# A two-helix minibinder on a Lactococcus cysteine hydrolase

The starting design is a 68-residue minibinder that lays two helices against a cysteine hydrolase from Lactococcus. Helix 1 supplies most of the interface, and helix 2 covers a hydrophobic patch beside it.

Target sequence: MKLEHSALIVVDLNAAIQKIVSHPYPYSWVEIEANNRALMSYFLAENCPVFVTSVQPKILPKSWGKAFGRQLITDIAGVEEVIKFGPSIFTQSDAGLAEKLKAQGITKVFFSGISTSNGVFKSAKDAVAEQGFDVVLVRDATADRNASGYEKIIKDEFPKIGEIQTTVEILMKNER

Starting binder: SEEEEKRRERLKDAADMDQLAVEYVIALVEEAIANGQEEKAARKLRLAQRLYRKSKKEYEAFLKRTGQ

Predicted complex (target, then binder):
Amino acid sequence: MKLEHSALIVVDLNAAIQKIVSHPYPYSWVEIEANNRALMSYFLAENCPVFVTSVQPKILPKSWGKAFGRQLITDIAGVEEVIKFGPSIFTQSDAGLAEKLKAQGITKVFFSGISTSNGVFKSAKDAVAEQGFDVVLVRDATADRNASGYEKIIKDEFPKIGEIQTTVEILMKNER
Amino acid sequence: SEEEEKRRERLKDAADMDQLAVEYVIALVEEAIANGQEEKAARKLRLAQRLYRKSKKEYEAFLKRTGQ
């Protein structure tokens, strides 16, 4: 399937999240980072925008909030960082991401990152319900704090709002 | 109503975000202790205590406003 009118949103691959979610399910941090690097590079090579979210809780002093939301992947040029103060990048952020996506003609948004049942799902749900995007979850580029959170989203909740694909499926469909 | 449920969900999200911030600072305290950095651990612990008290105060004020 060709990446047209598509963007990637990488949710909260941030310093604090790695420290709090020390044993993600079902994929390790090594696996998550590798798959996200592959997705980010692929989208940018296809001239599709990549946004990386930084979660910065308002209760923290500002410098601590920035440290909390520090990106783990810092060496891929061309990504755009967007800040959020809660789980959803669309309803708990001042980034104006929906307007940016629409201005670029984006109609389909791919989601990855941590945590599957929280920032990832809540952002994707808002993307559909509030903004009218088609959404795709990259199931091997996301993980959760526990099995029940991950499995509920994959098996029950995400299929109600969008498609689920793997990293390889995305990369291989466009190599033709 | 749908608006009441959305408002309640946003408040729960805010409380959960406060908890996540406290968890982070506590994890940093534990790291500093493990590394023998007693002064750093003490400073971070005081921050965690301040955040906890602030989060609790805000949550109690919310319960009073909503009658819960």

The structures, and every change in binding described here, are computed predictions rather than measurements.

Near the start of helix 1, binder K6 and D13 form salt bridges with target E130 and K122. The middle of the helix, from M17 to L28, presents a largely nonpolar face to the target, including its P57, L60, W64 and F68. Alongside, binder E23 and E31 pair with target R145 and K19. From helix 2, K44, L47, L51 and K54 rest on the target stretch from I59 to W64.

Each round mutates the reference, the best design so far, and is compared with it. The starting design is the first reference.

## The helix flanks and the contacts with target W64 and I59

Round 1 introduces A48T in helix 2, which is predicted to diminish binding. Neither residue keeps a steady hold on the target, and the only new contact, binder D13 against target K122, does not explain the loss. Threonine is β-branched and a poorer helix former than alanine, so the cost may arise within the binder.

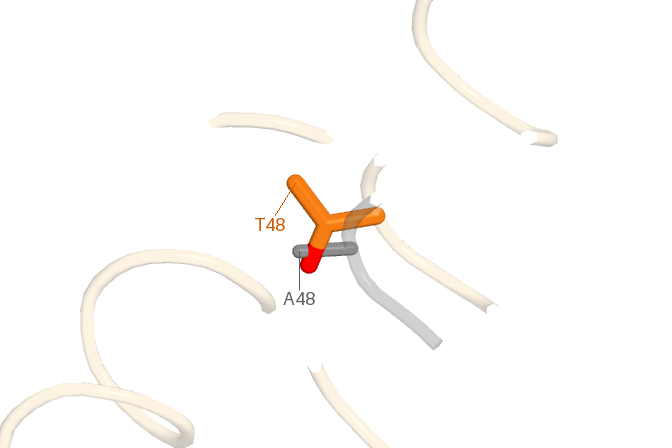
A48T, with no target residue near enough to draw; close-ups show the old side chain in gray, the new one in orange and target residues in blue. Each close-up shows one of several predicted models, with close polar atoms joined by dashes; the text goes by what most predictions agree on, which may be fewer bonds.

In round 2, A34V leaves computed binding about where it was. This helix 1 position makes no lasting target contact as either alanine or valine, so the added methyl groups have nothing to engage. Alanine stays.

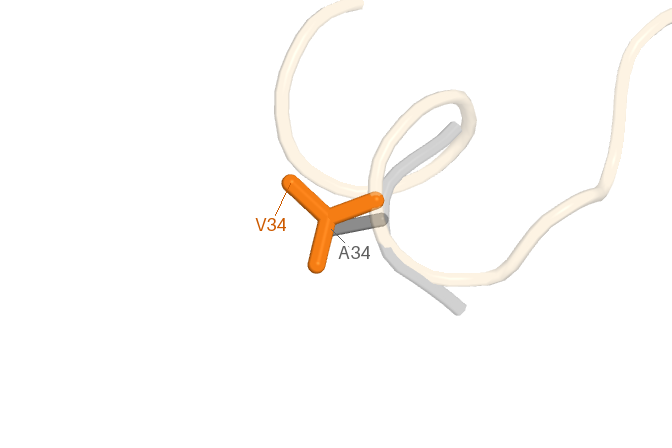
A34V, with no target residue close enough to show.

With V25W in round 3, computed binding goes down sharply. The helix 1 valine lies against target W64, whereas the tryptophan variant cannot be placed reliably on the target. A bulky indole probably cannot fit in the space that valine fills.

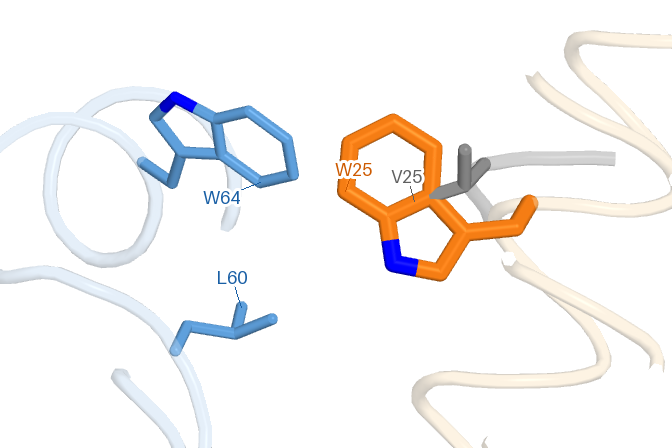
V25W beside target L60 and W64.

Round 4, K54R, is computed to be neutral. Both side chains reach from helix 2 to target I59, although binder L47 loses touch with target P61. Lysine and arginine each offer an aliphatic stem and a positive tip, and they appear interchangeable here. The reference keeps lysine.

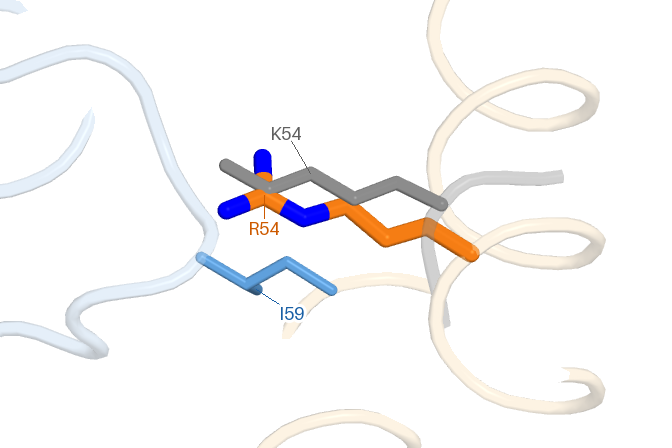
K54R next to target I59.

## Helix 1 at the target's G86–Q92 loop

M17E, in round 5, is predicted to bind far worse. Methionine nestles against target V55, P57 and G86. Glutamate leaves V55 and P57, touches F85 and G86, and hydrogen-bonds to Q92.

The binder also shifts. Its D16 gains a salt bridge to target K122, but its K6 loses target E130 and its D13 loses target P87 and Q92. The new polar contacts apparently cannot repay the cost of putting a carboxylate in a nonpolar site.

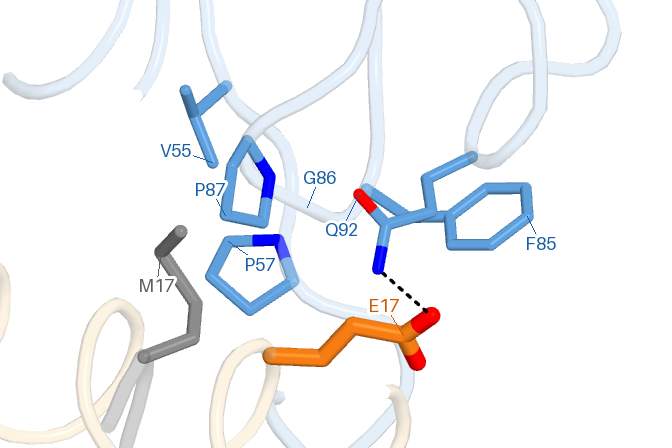
M17E among target V55, P57, F85, G86, P87 and Q92.

Round 6 brings D13L, computed to be strongly unfavorable. The aspartate leans on target P87, hydrogen-bonds to Q92 and forms a salt bridge with K122. With leucine, no dependable binding mode emerges. Leucine can make neither polar interaction, which suggests that these help fix the position of helix 1.

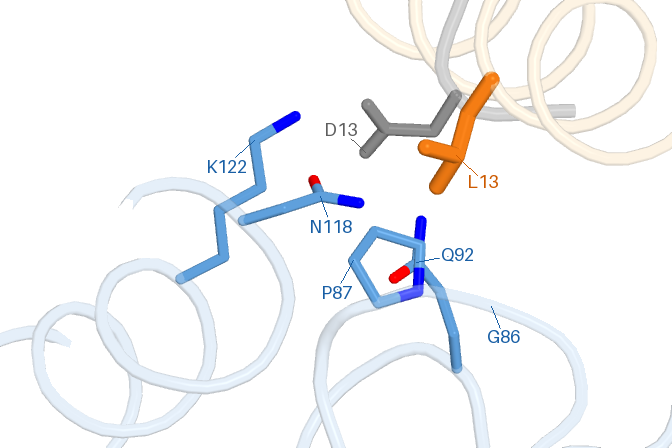
D13L, overlaid on the earlier design's pose, with target G86, P87, Q92, N118 and K122.

## Charged positions on the two helices

In round 7, K54E is inferior by the score. Glutamate still touches target I59, but binder D13 loses its hydrogen bond to target Q92, and binder L20 and L47 part from target F68 and P61. A new salt bridge from binder R10 to target E130 does not make up for this. Since arginine is tolerated, position 54 may prefer a long or positive side chain, though no charged partner accounts for that.

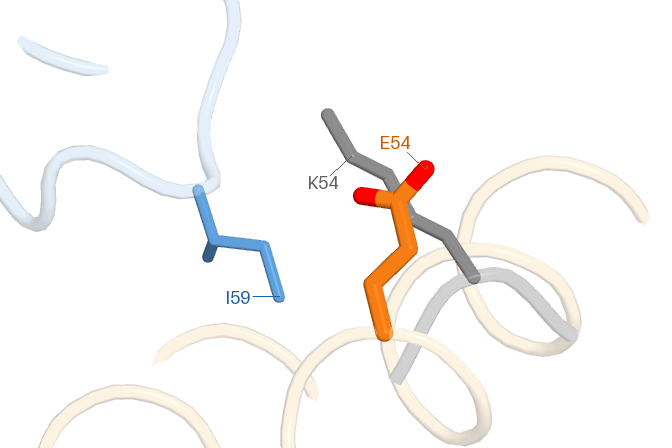
K54E next to target I59.

Round 8 tests R50E, with little change in predicted binding. The helix 2 arginine only grazes target P61, and glutamate makes no steady contact. Binder Y24 and A27 slip from target I20 and K19 at no evident cost. Position 50 seems too peripheral for its charge to matter, and the mutation is not kept.

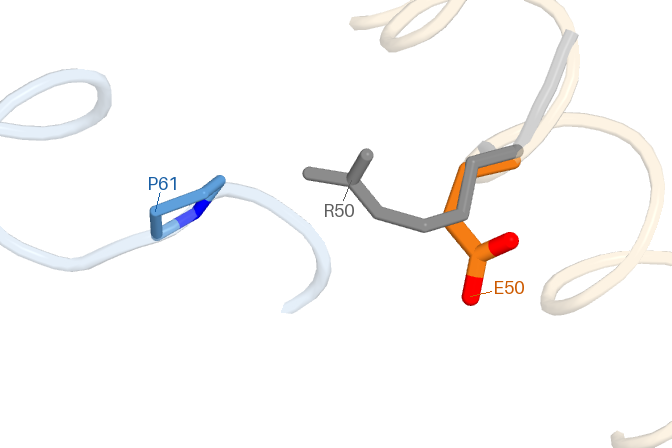
R50E near target P61.

E2K in round 9 is about level with the reference by the score. At the start of helix 1, neither residue engages the target consistently. Binder A27 again loses target K19, which suggests that this contact is marginal. The starting design remains the reference.

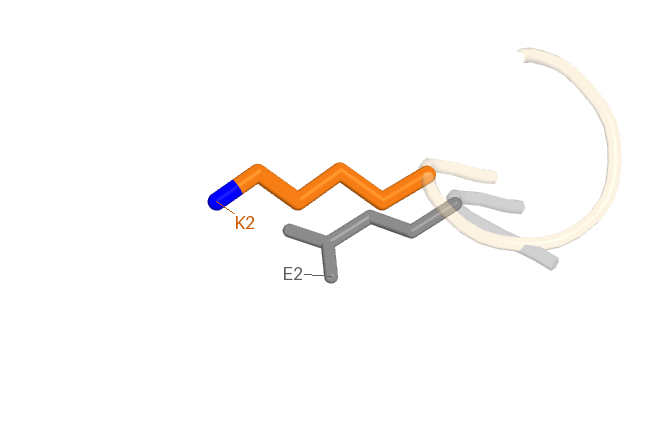
E2K, with no target residue within drawing range.

## The patch around target L60 and W64

Round 10 makes A21I, and computed binding drops steeply. Alanine sits against target P57 and L60, while the isoleucine variant finds no convincing pose. The helix probably approaches the target so closely here that little more than a methyl group fits.

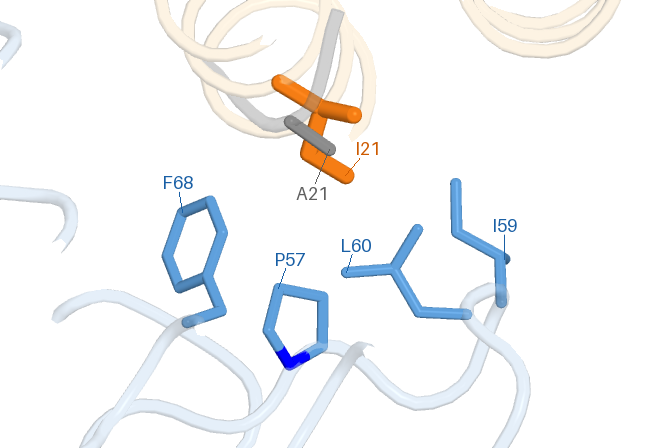
A21I with target P57, I59, L60 and F68.

L28F, in round 11, is predicted to diminish binding greatly. Leucine spans target K19 and W64 from helix 1. Phenylalanine keeps K19 but loses W64, while binder A21 picks up target I59. The flat, rigid ring seems unable to reach the tryptophan as the branched leucine does.

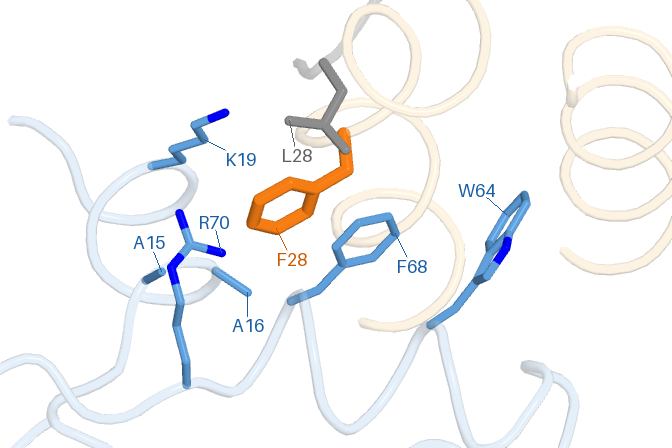
L28F amid target A15, A16, K19, W64, F68 and R70.

In round 12, K44Y is predicted to boost binding. Both residues meet target W64 from helix 2, and the marginal contact of binder A27 with target K19 lapses. With the partner unchanged, the gain probably lies in the quality of the fit, since an aromatic ring offers the indole a broader, firmer surface than a flexible lysine. This design becomes the reference.

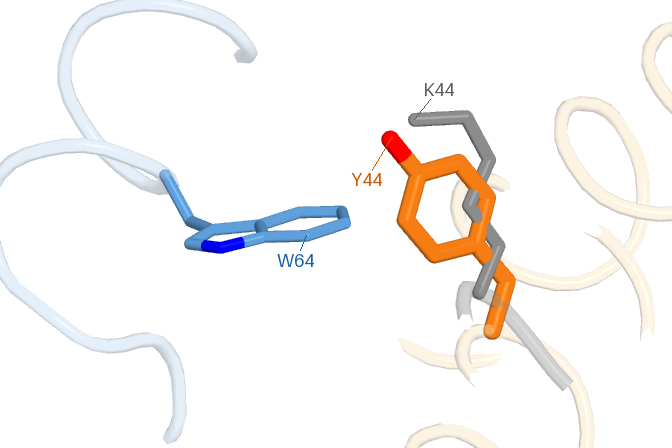
K44Y against target W64.

Round 13 adds L47F, and computed binding goes up. In the current reference, this helix 2 leucine touches only target W64, whereas phenylalanine reaches L60, P61 and W64. The ring appears to fill available room and cover more nonpolar surface, so the substitution that is costly at position 28 suits this site. The reference is now K44Y/L47F.

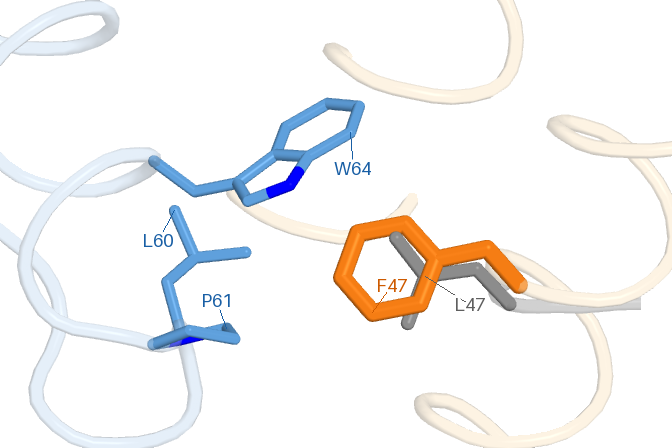
L47F with target L60, P61 and W64.

## The rim and center of the interface

E23R, in round 14, is computed to be unfavorable. The helix 1 glutamate lies on target I20 and forms a salt bridge with R145. Arginine gives up both and places a positive charge near R145, a likely source of repulsion. Binder M17 and Y24 also lose target P87 and I20, although binder L20 regains target F68.

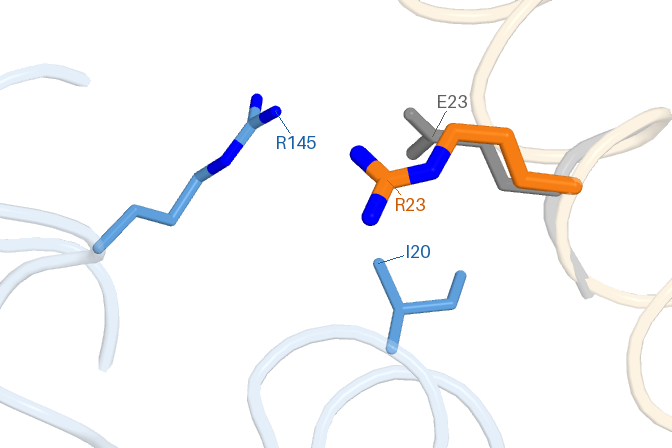
E23R with target I20 and R145.

Round 15, Y44T, is predicted to bind worse. Threonine still touches target W64, and binder A27 returns to target K19. Lysine, tyrosine and threonine all reach W64, so contact alone is evidently not enough. Tyrosine's advantage over both is consistent with a preference for a broad aromatic face, and it is retained.

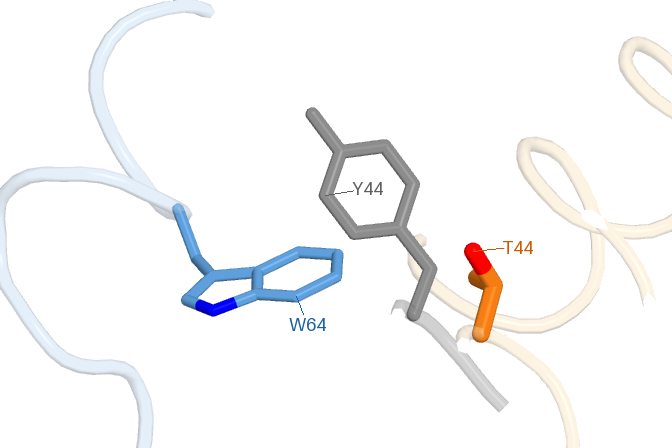
Y44T against target W64.

A34V is tried again in round 16, now on K44Y/L47F, and computed binding holds roughly steady. Neither residue settles against the target, just as in the starting design. The reference keeps alanine.

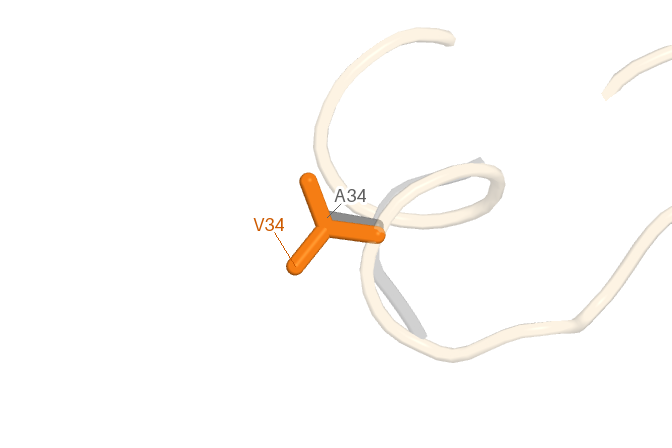
A34V, with no target residue near enough to appear.

In round 17, M17F is markedly inferior by the score. Methionine in this reference contacts target V55, P57, F85, G86 and P87, and phenylalanine loses P57 and F85. Binder R10 gains contacts with target T91, Q92 and D126, but binder D13 loses its hydrogen bond to Q92. Taken with M17E, this suggests that the site needs a side chain that is both nonpolar and flexible enough to follow its shape.

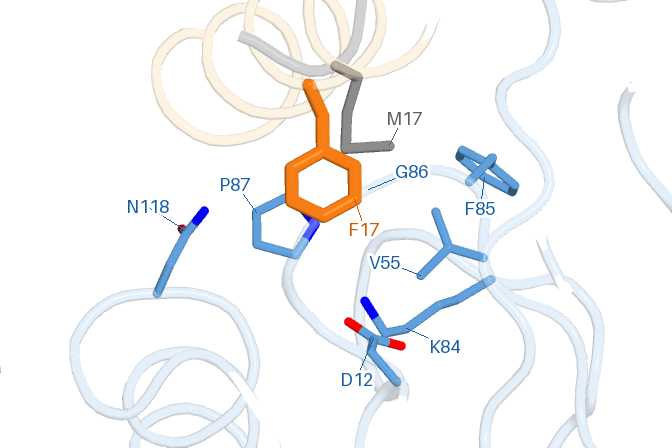
M17F among target D12, V55, K84, F85, G86, P87 and N118.

Round 18 introduces A21L, which is computed to be highly unfavorable. Leucine keeps target L60 and trades P57 for I59 and F68. Meanwhile, binder F47 and L51 lose L60, and binder D13 loses its hydrogen bond to target Q92. As with isoleucine, the likely problem is bulk: the larger residue seems to gain its contacts by displacing others.

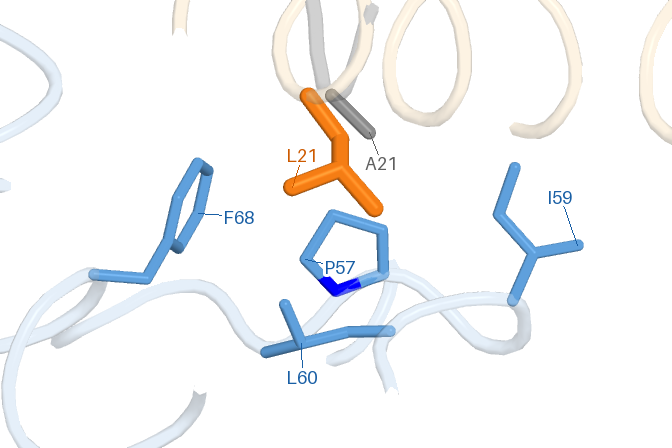
A21L with target P57, I59, L60 and F68.

## The resulting complex

The best design overall is K44Y/L47F. It is predicted to bind far better than the starting design, and its interface is modelled with confidence.

Final binder: SEEEEKRRERLKDAADMDQLAVEYVIALVEEAIANGQEEKAARYLRFAQRLYRKSKKEYEAFLKRTGQ

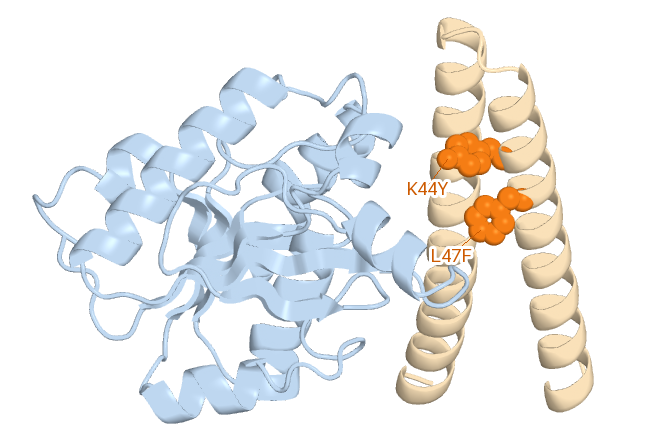
The whole final complex, with the target in pale blue, the binder in pale orange and the side chains that differ from the start as orange spheres.

## What this target wants

The predictions favor a closely fitted helix 1 that keeps its polar anchors. Binder position 13 calls for a residue such as aspartate to meet target Q92 and K122, and position 23 for an acid opposite target R145. Between and beyond them, the preferred residues are a flexible methionine at 17, a small alanine at 21, and modest aliphatic side chains, valine and leucine, at 25 and 28. Binder Y24 and L51 and the salt bridges from K6 and E31 also belong to the modelled interface, but they are not varied here.

On helix 2, the predictions favor aromatic rings, with tyrosine at 44 against target W64 and phenylalanine at 47 across target L60, P61 and W64. Lysine or arginine serves at 54, and positions 2, 34 and 50 are indifferent to the mutations tried.

The changes to avoid, by these predictions, are larger or aromatic replacements at 17, 21, 25 and 28, an acid at 17 or 54, a hydrophobic residue at 13, a positive charge facing target R145, and threonine at 44 or 48.